The target was galactose oxidase from Rotaria, possibly a single domain of it.

Target sequence: MTRTRAAHTAILLSSGKVLVTGGETYPNVWASCEIYDPSTGKWNNVTSMTEERSSHTTTLLKSGKVLATGGYGNTRSWDSSEIYDPSTGKWNPSARLSKARVYHTATLLNSGKVLVIGGE

Starting binder sequence: SGPNASVEVAIIDDGKIVRRLIFTKKSSPSESNQLVEIIQQMIKDGDSLTLVRNIIIIMGTNLRKVGLYKLAKEFLKKATAVLEAAIEEKKRNQ

The predicted pose of the binder on its target:
Amino acid sequence: MTRTRAAHTAILLSSGKVLVTGGETYPNVWASCEIYDPSTGKWNNVTSMTEERSSHTTTLLKSGKVLATGGYGNTRSWDSSEIYDPSTGKWNPSARLSKARVYHTATLLNSGKVLVIGGE
Amino acid sequence: SGPNASVEVAIIDDGKIVRRLIFTKKSSPSESNQLVEIIQQMIKDGDSLTLVRNIIIIMGTNLRKVGLYKLAKEFLKKATAVLEAAIEEKKRNQ
């Protein structure tokens, strides 16, 4: 990674590259994302998420897209989610939880759906 | 937990909420049946029984965290029975 991050997510894409999203370097929470290409050993910046997120979840979907859900930012916690499309390199808004949640779980089910469970 | 504490269990398909369950201190223990339906559907859809067990634990833990002890007890009893039946069926087919 070209940026020190804690409480970020790292997820293996269908391409074999690794997408790293968000996280924090006290006192800052990041929206920025990077991709590691194991074939070159290099990191490259990609489009930032809409919101800065730490302690969020990311889930690889069967479509090859990545769902990022919840977490906290610099000023608030998030009920929002957003989806990364590797083919366009863009993040787009997605479903909202009933309220801002951190430390929830998000699980890809065999059906291709994502099960989100959180009590905070 | 505060007076507004809740547990959300949501299912997202193609970026949209297709099921949303919210449990509060006003929820009755019988509402556990809605969670058991999710467990049953996971098994039917071929999710591993290890994952099913982990989800049961996560659901139960979250319910207890917000003080829903009776609901959690009913859920765990029913969901564990469903899981045990599925494990036994798998053994018979091996």

All structures and binding effects were predictions, obtained by evaluating modelled interfaces rather than by experiment.

## Step 1: I11V

I11V left the binder's predicted hold on the target about as it was with the starting design, the first incumbent. In the binder's first strand, isoleucine and valine both rested against target K113, so the extra carbon seemed dispensable. I11 stayed.

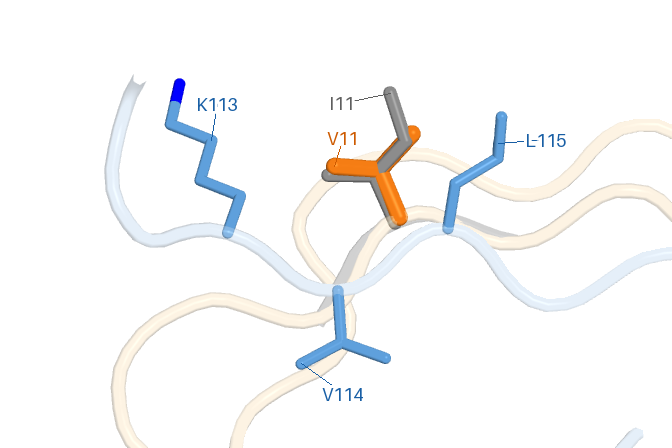
I11V beside target K113, V114 and L115, with the old side chain gray, the new one orange and target residues blue. In every panel, a dashed line is a polar contact in that particular model; a bond that most other predictions lack is treated as absent in the text.

## Step 2: I55S

Judged against the incumbent, I55S conferred improved predicted binding. In the binder's second helix, I55 had pressed against target T107, L115 and I117, whereas serine only grazed the latter pair. Binder M42 and M59 now reached target L115 and binder E8 lay against target R101, although binder N62 left target I117. Removing bulk may have let neighboring side chains settle better. S55 was carried forward.

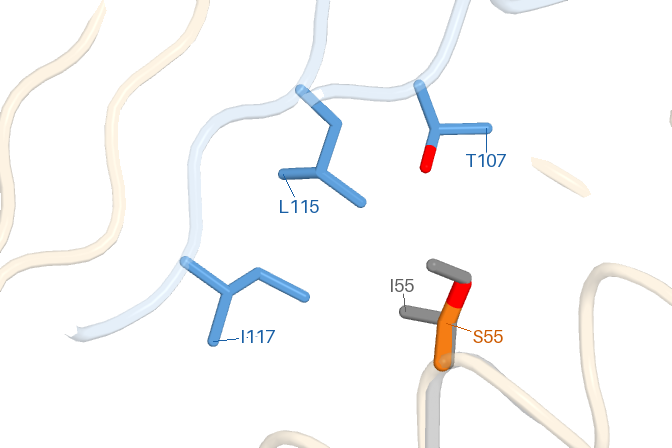
I55S with target T107, L115 and I117.

## Step 3: E8D

The E8D variant was predicted to bind worse than the incumbent. From the binder's first strand, E8 had lain along target L97, S98 and R101 and formed a salt bridge with R101. Aspartate kept the hydrogen bonds to target S98 and G118 but lost the packing and the bridge. The charge was the same, so reach was the likely problem. E8 stayed.

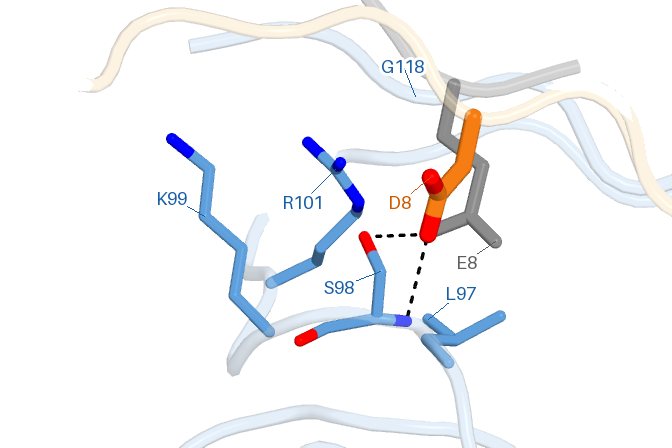
E8D with target L97, S98, K99, R101 and G118.

## Step 4: D13M

Per the model, binding after D13M moved upward from the incumbent. Near the end of the binder's first strand, aspartate had contacted target K113. Methionine extended the contact to G112, and binder I12 gained packing against target A95. A flexible, nonpolar chain plausibly suited the hydrocarbon stem of the lysine and the adjacent backbone. M13 joined S55 in the incumbent.

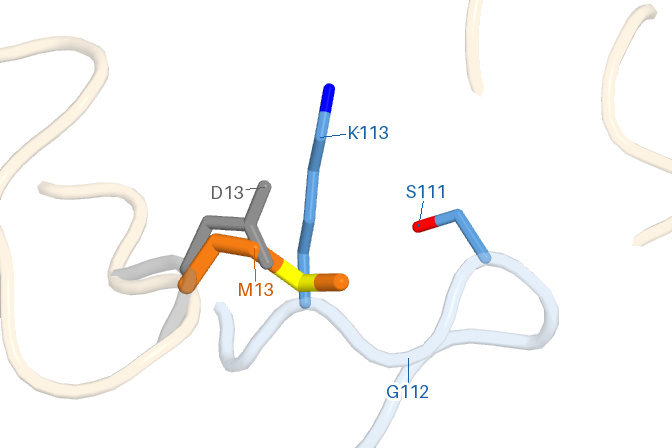
D13M with target S111, G112 and K113.

## Step 5: E8M

E8M left the predicted hold far looser than the incumbent's. Methionine lay against target L97, R101 and V116 and kept the backbone bond to G118, but the S98 hydrogen bonds and R101 salt bridge disappeared. Binder S6 also lost its bond to target R101. Length without a carboxylate apparently did not satisfy this polar, basic loop, and E8 was retained.

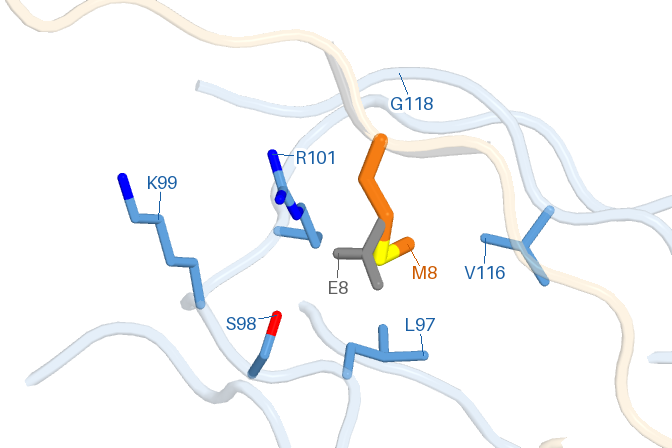
E8M with target L97, S98, K99, R101, V116 and G118.

## Step 6: V9I

Against the incumbent, V9I conferred no clear change in predicted binding. Either branched side chain on the binder's first strand met target I117, and the larger one found no new partner. V9 stayed.

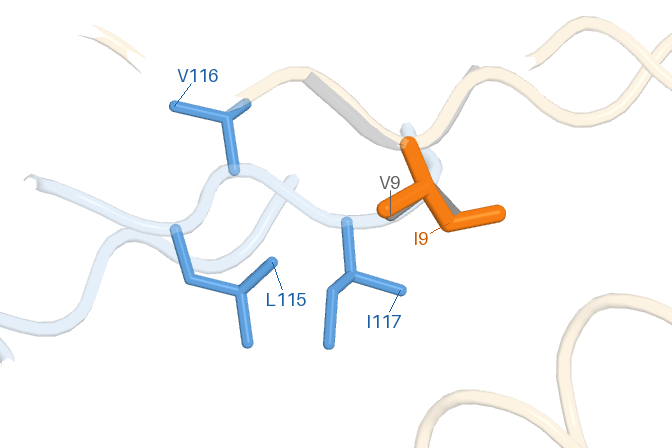
V9I with target L115, V116 and I117.

## Step 7: A10E

The A10E variant was predicted to bind better than the incumbent. Alanine, in the binder's first strand, had offered only a backbone hydrogen bond to target V116. Glutamate kept it, lay against target L97 and S98, hydrogen-bonded to the side chain and backbone of S98, and formed a salt bridge with R101.

Binder E8 switched to a salt bridge with target K99 and a backbone bond to R101, while binder I11 reached target L115. Binder N4 and S6 lost their bonds to the loop, but giving target K99 and R101 each an acidic partner seemingly outweighed that. E10 was carried forward.

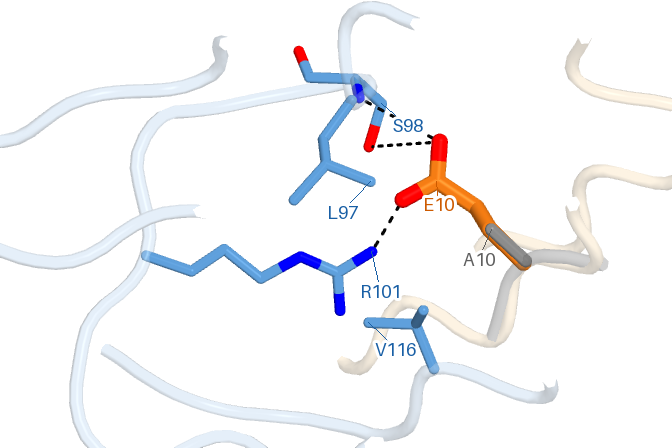
A10E with target L97, S98, R101 and V116.

## Step 8: S55A

Modelled binding after S55A moved neither up nor down from the incumbent. Like serine, alanine in the binder's second helix only brushed target L115 and I117. This suggested that the earlier gain came from small size rather than the hydroxyl. S55 stayed.

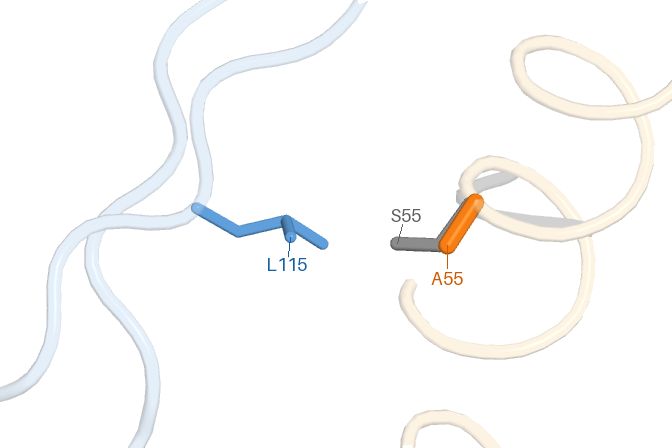
S55A with target L115.

## Step 9: E10L

E10L loosened the predicted hold greatly relative to the incumbent. Leucine preserved the backbone bond to target V116 but none of glutamate's contacts with L97, S98 and R101. Binder E8 moved back toward target L97 and S98, giving up its K99 salt bridge. A nonpolar side chain apparently could not stand in for the acid, so E10 remained.

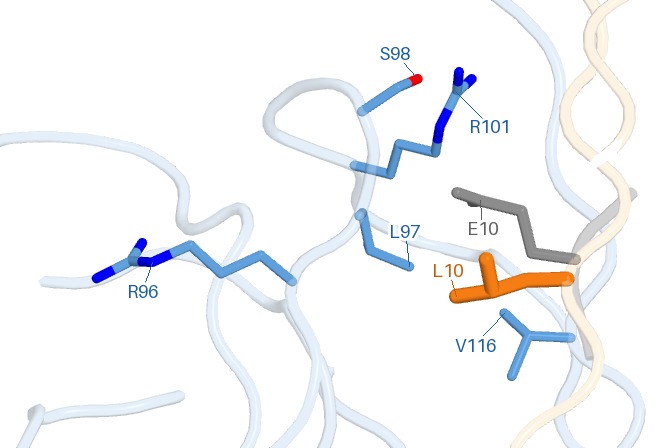
E10L with target R96, L97, S98, R101 and V116.

## Step 10: K16E

Compared with the incumbent, K16E brought essentially no change in predicted binding. This residue of the binder's second strand hardly reached target A95 in either form, which probably explained why reversing its charge mattered so little. K16 stayed.

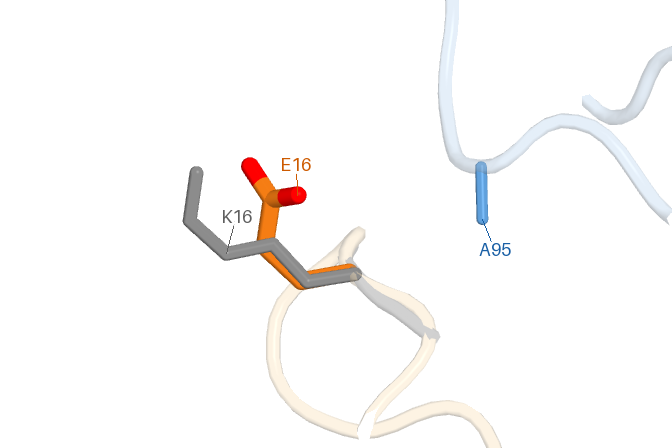
K16E with target A95.

## Step 11: R20K

The R20K variant was expected to bind about as well as the incumbent. From the binder's second strand, arginine had touched target S98 and hydrogen-bonded to the backbone of target R96. Lysine kept only the S98 contact, suggesting that the hydrogen bond contributed little. R20 stayed.

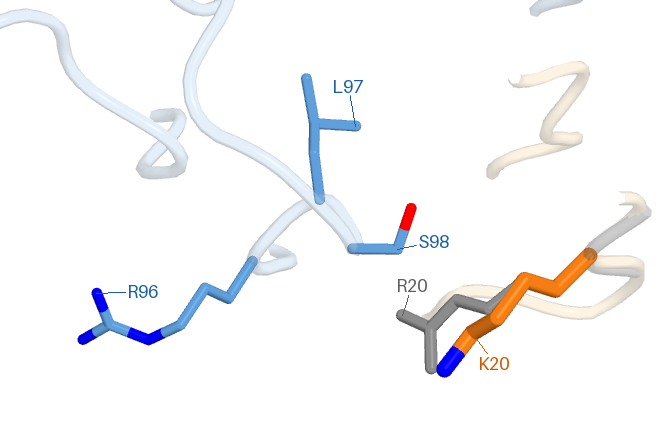
R20K with target R96, L97 and S98.

## Step 12: E10V

Per the model, binding after E10V fell far below the incumbent's. Valine suits strands, yet here it kept only the backbone bond to target V116. As with leucine, the S98 hydrogen bonds and R101 salt bridge vanished, and binder E8 lost its bridge to target K99. This reinforced the case for a carboxylate, and E10 remained.

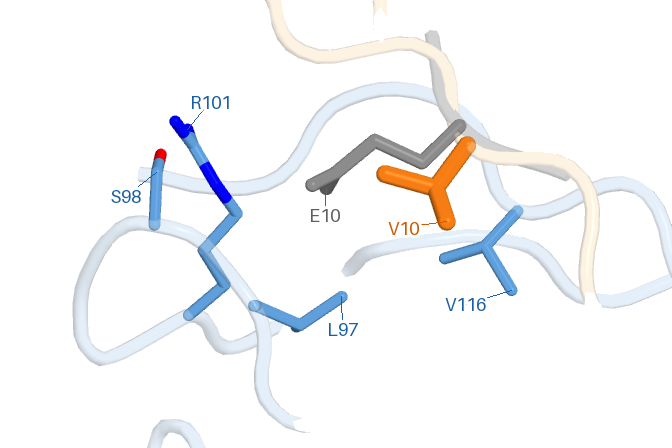
E10V with target L97, S98, R101 and V116.

## Step 13: G15L

G15L left the predicted hold far looser than the incumbent's. In the turn between the binder's first two strands, glycine had made a backbone hydrogen bond with target A95. The variant could not be placed reliably on the target, so its contacts were unknown. Leucine may have crowded the site or resisted backbone angles that glycine adopts easily. G15 stayed.

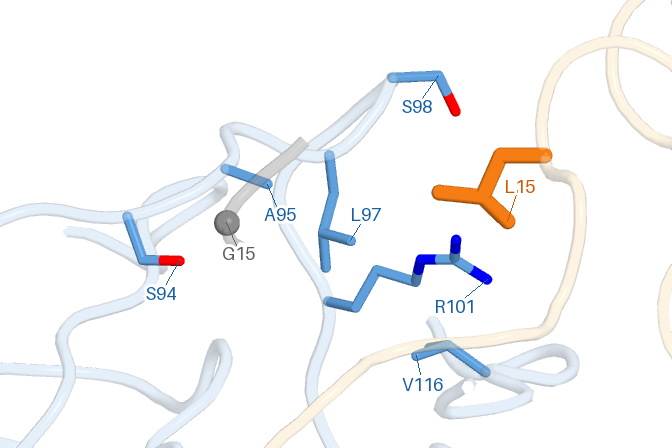
G15L, laid onto the earlier design's pose, with target S94, A95, L97, S98, R101 and V116.

## Step 14: R20Y

Judged against the incumbent, R20Y conferred diminished predicted binding. Tyrosine still touched target S98 but lost the bond to R96, a loss that lysine had tolerated. In addition, binder I12 lost its packing against target L67 and A95, and binder M13 left target G112. The rigid ring may have disturbed the neighboring strand, though the missing positive charge could also have mattered. R20 stayed.

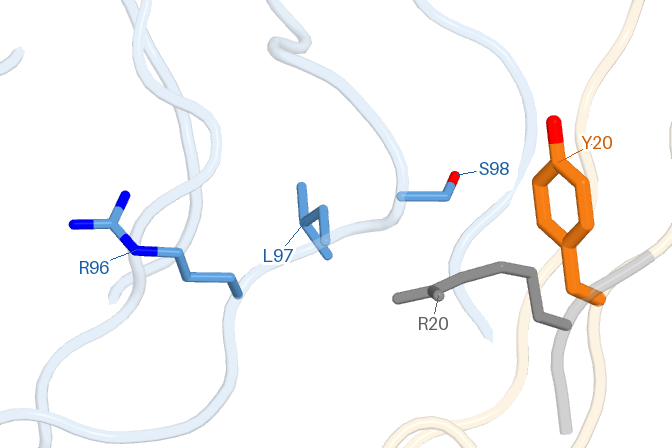
R20Y with target R96, L97 and S98.

## Step 15: E8R

The E8R variant was predicted to bind far worse than the incumbent. Arginine kept the backbone bonds to target R101 and G118 and added a hydrogen bond to S98. However, it put a positive charge beside target K99, where glutamate had formed a salt bridge. Repulsion was the likely cause, and E8 remained.

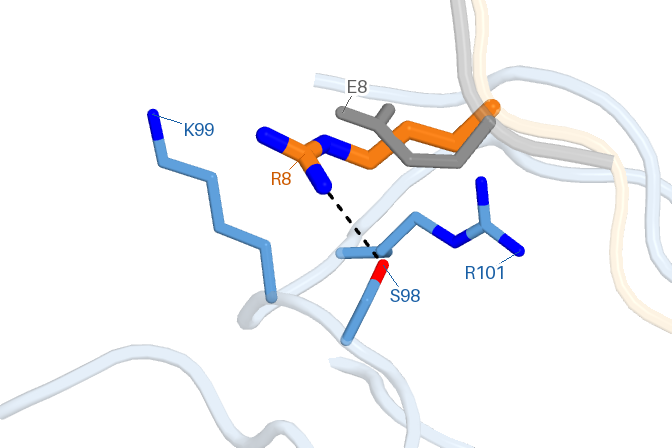
E8R with target S98, K99 and R101.

## Step 16: D47L

Modelled binding after D47L dropped steeply from the incumbent. In the loop between the binder's first two helices, aspartate had nestled against target L109 and N110 and hydrogen-bonded to the N110 backbone. Leucine's side chain cannot make that bond, which may explain the drop, but the variant's placement was too uncertain to tell. D47 stayed.

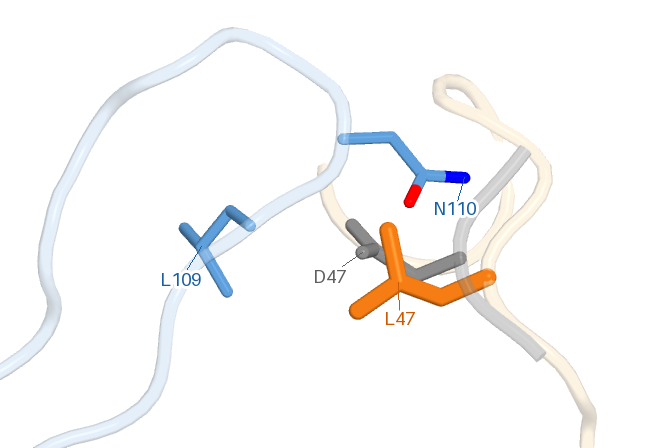
D47L with target L109 and N110.

## Step 17: N62E

N62E left the predicted hold much as it was in the incumbent. In the binder's second helix, asparagine had touched target I117, while glutamate touched G118 instead. The new charge found no salt bridge, and the exchange of contacts appeared neutral. N62 stayed.

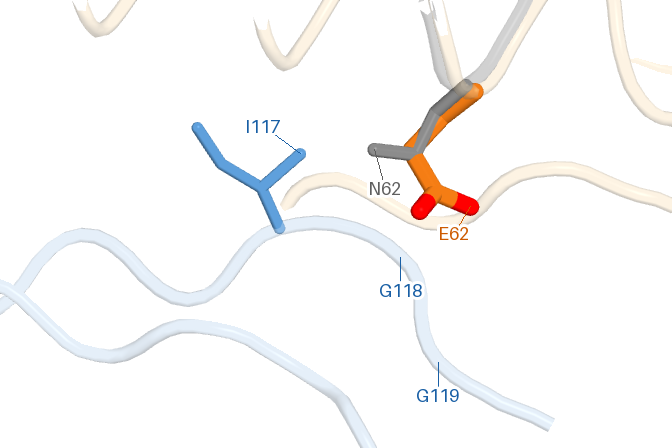
N62E with target I117, G118 and G119.

## Step 18: M42L

Against the incumbent, M42L conferred no appreciable change in predicted binding. From the binder's first helix, both side chains rested on target L109, so either nonpolar shape seemed adequate. M42 stayed.

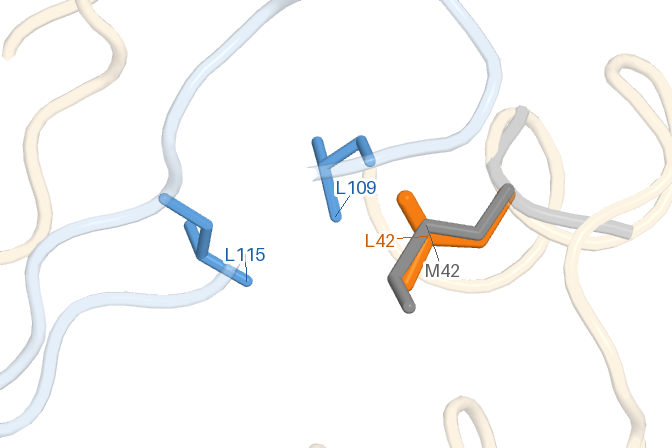
M42L with target L109 and L115.

## The final design and the target's preferences

The best design carried A10E/D13M/I55S. It was predicted to bind far better than the start, with a confidently modelled interface.

Final binder sequence: SGPNASVEVEIIMDGKIVRRLIFTKKSSPSESNQLVEIIQQMIKDGDSLTLVRNSIIIMGTNLRKVGLYKLAKEFLKKATAVLEAAIEEKKRNQ

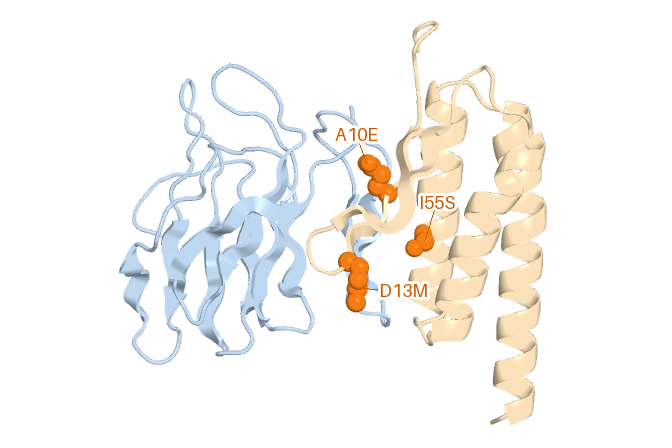
The final complex, with the target pale blue, the binder pale orange and the side chains that differ from the start as orange spheres.

The predictions favored a binder strand paired with the target through backbone hydrogen bonds, from binder positions 8, 10 and 12 to target G118, V116 and V114. Glutamates at 8 and 10 served the basic loop holding target K99 and R101. Aspartate, methionine or arginine at 8, and leucine or valine at 10, all weakened predicted binding.

Elsewhere, the predictions favored methionine over aspartate at binder position 13, against target G112 and K113, and serine or alanine over isoleucine at 55. Binder M42, L51, I58 and M59 covered the target surface formed by T105, T107, L109, L115 and I117. Similar nonpolar residues were tolerated at binder positions 9, 11 and 42, as was glutamate at 16 and 62. The model preferred arginine or lysine to tyrosine at 20, and it strongly favored keeping the binder's loop residues G15 and D47 over replacing either with leucine.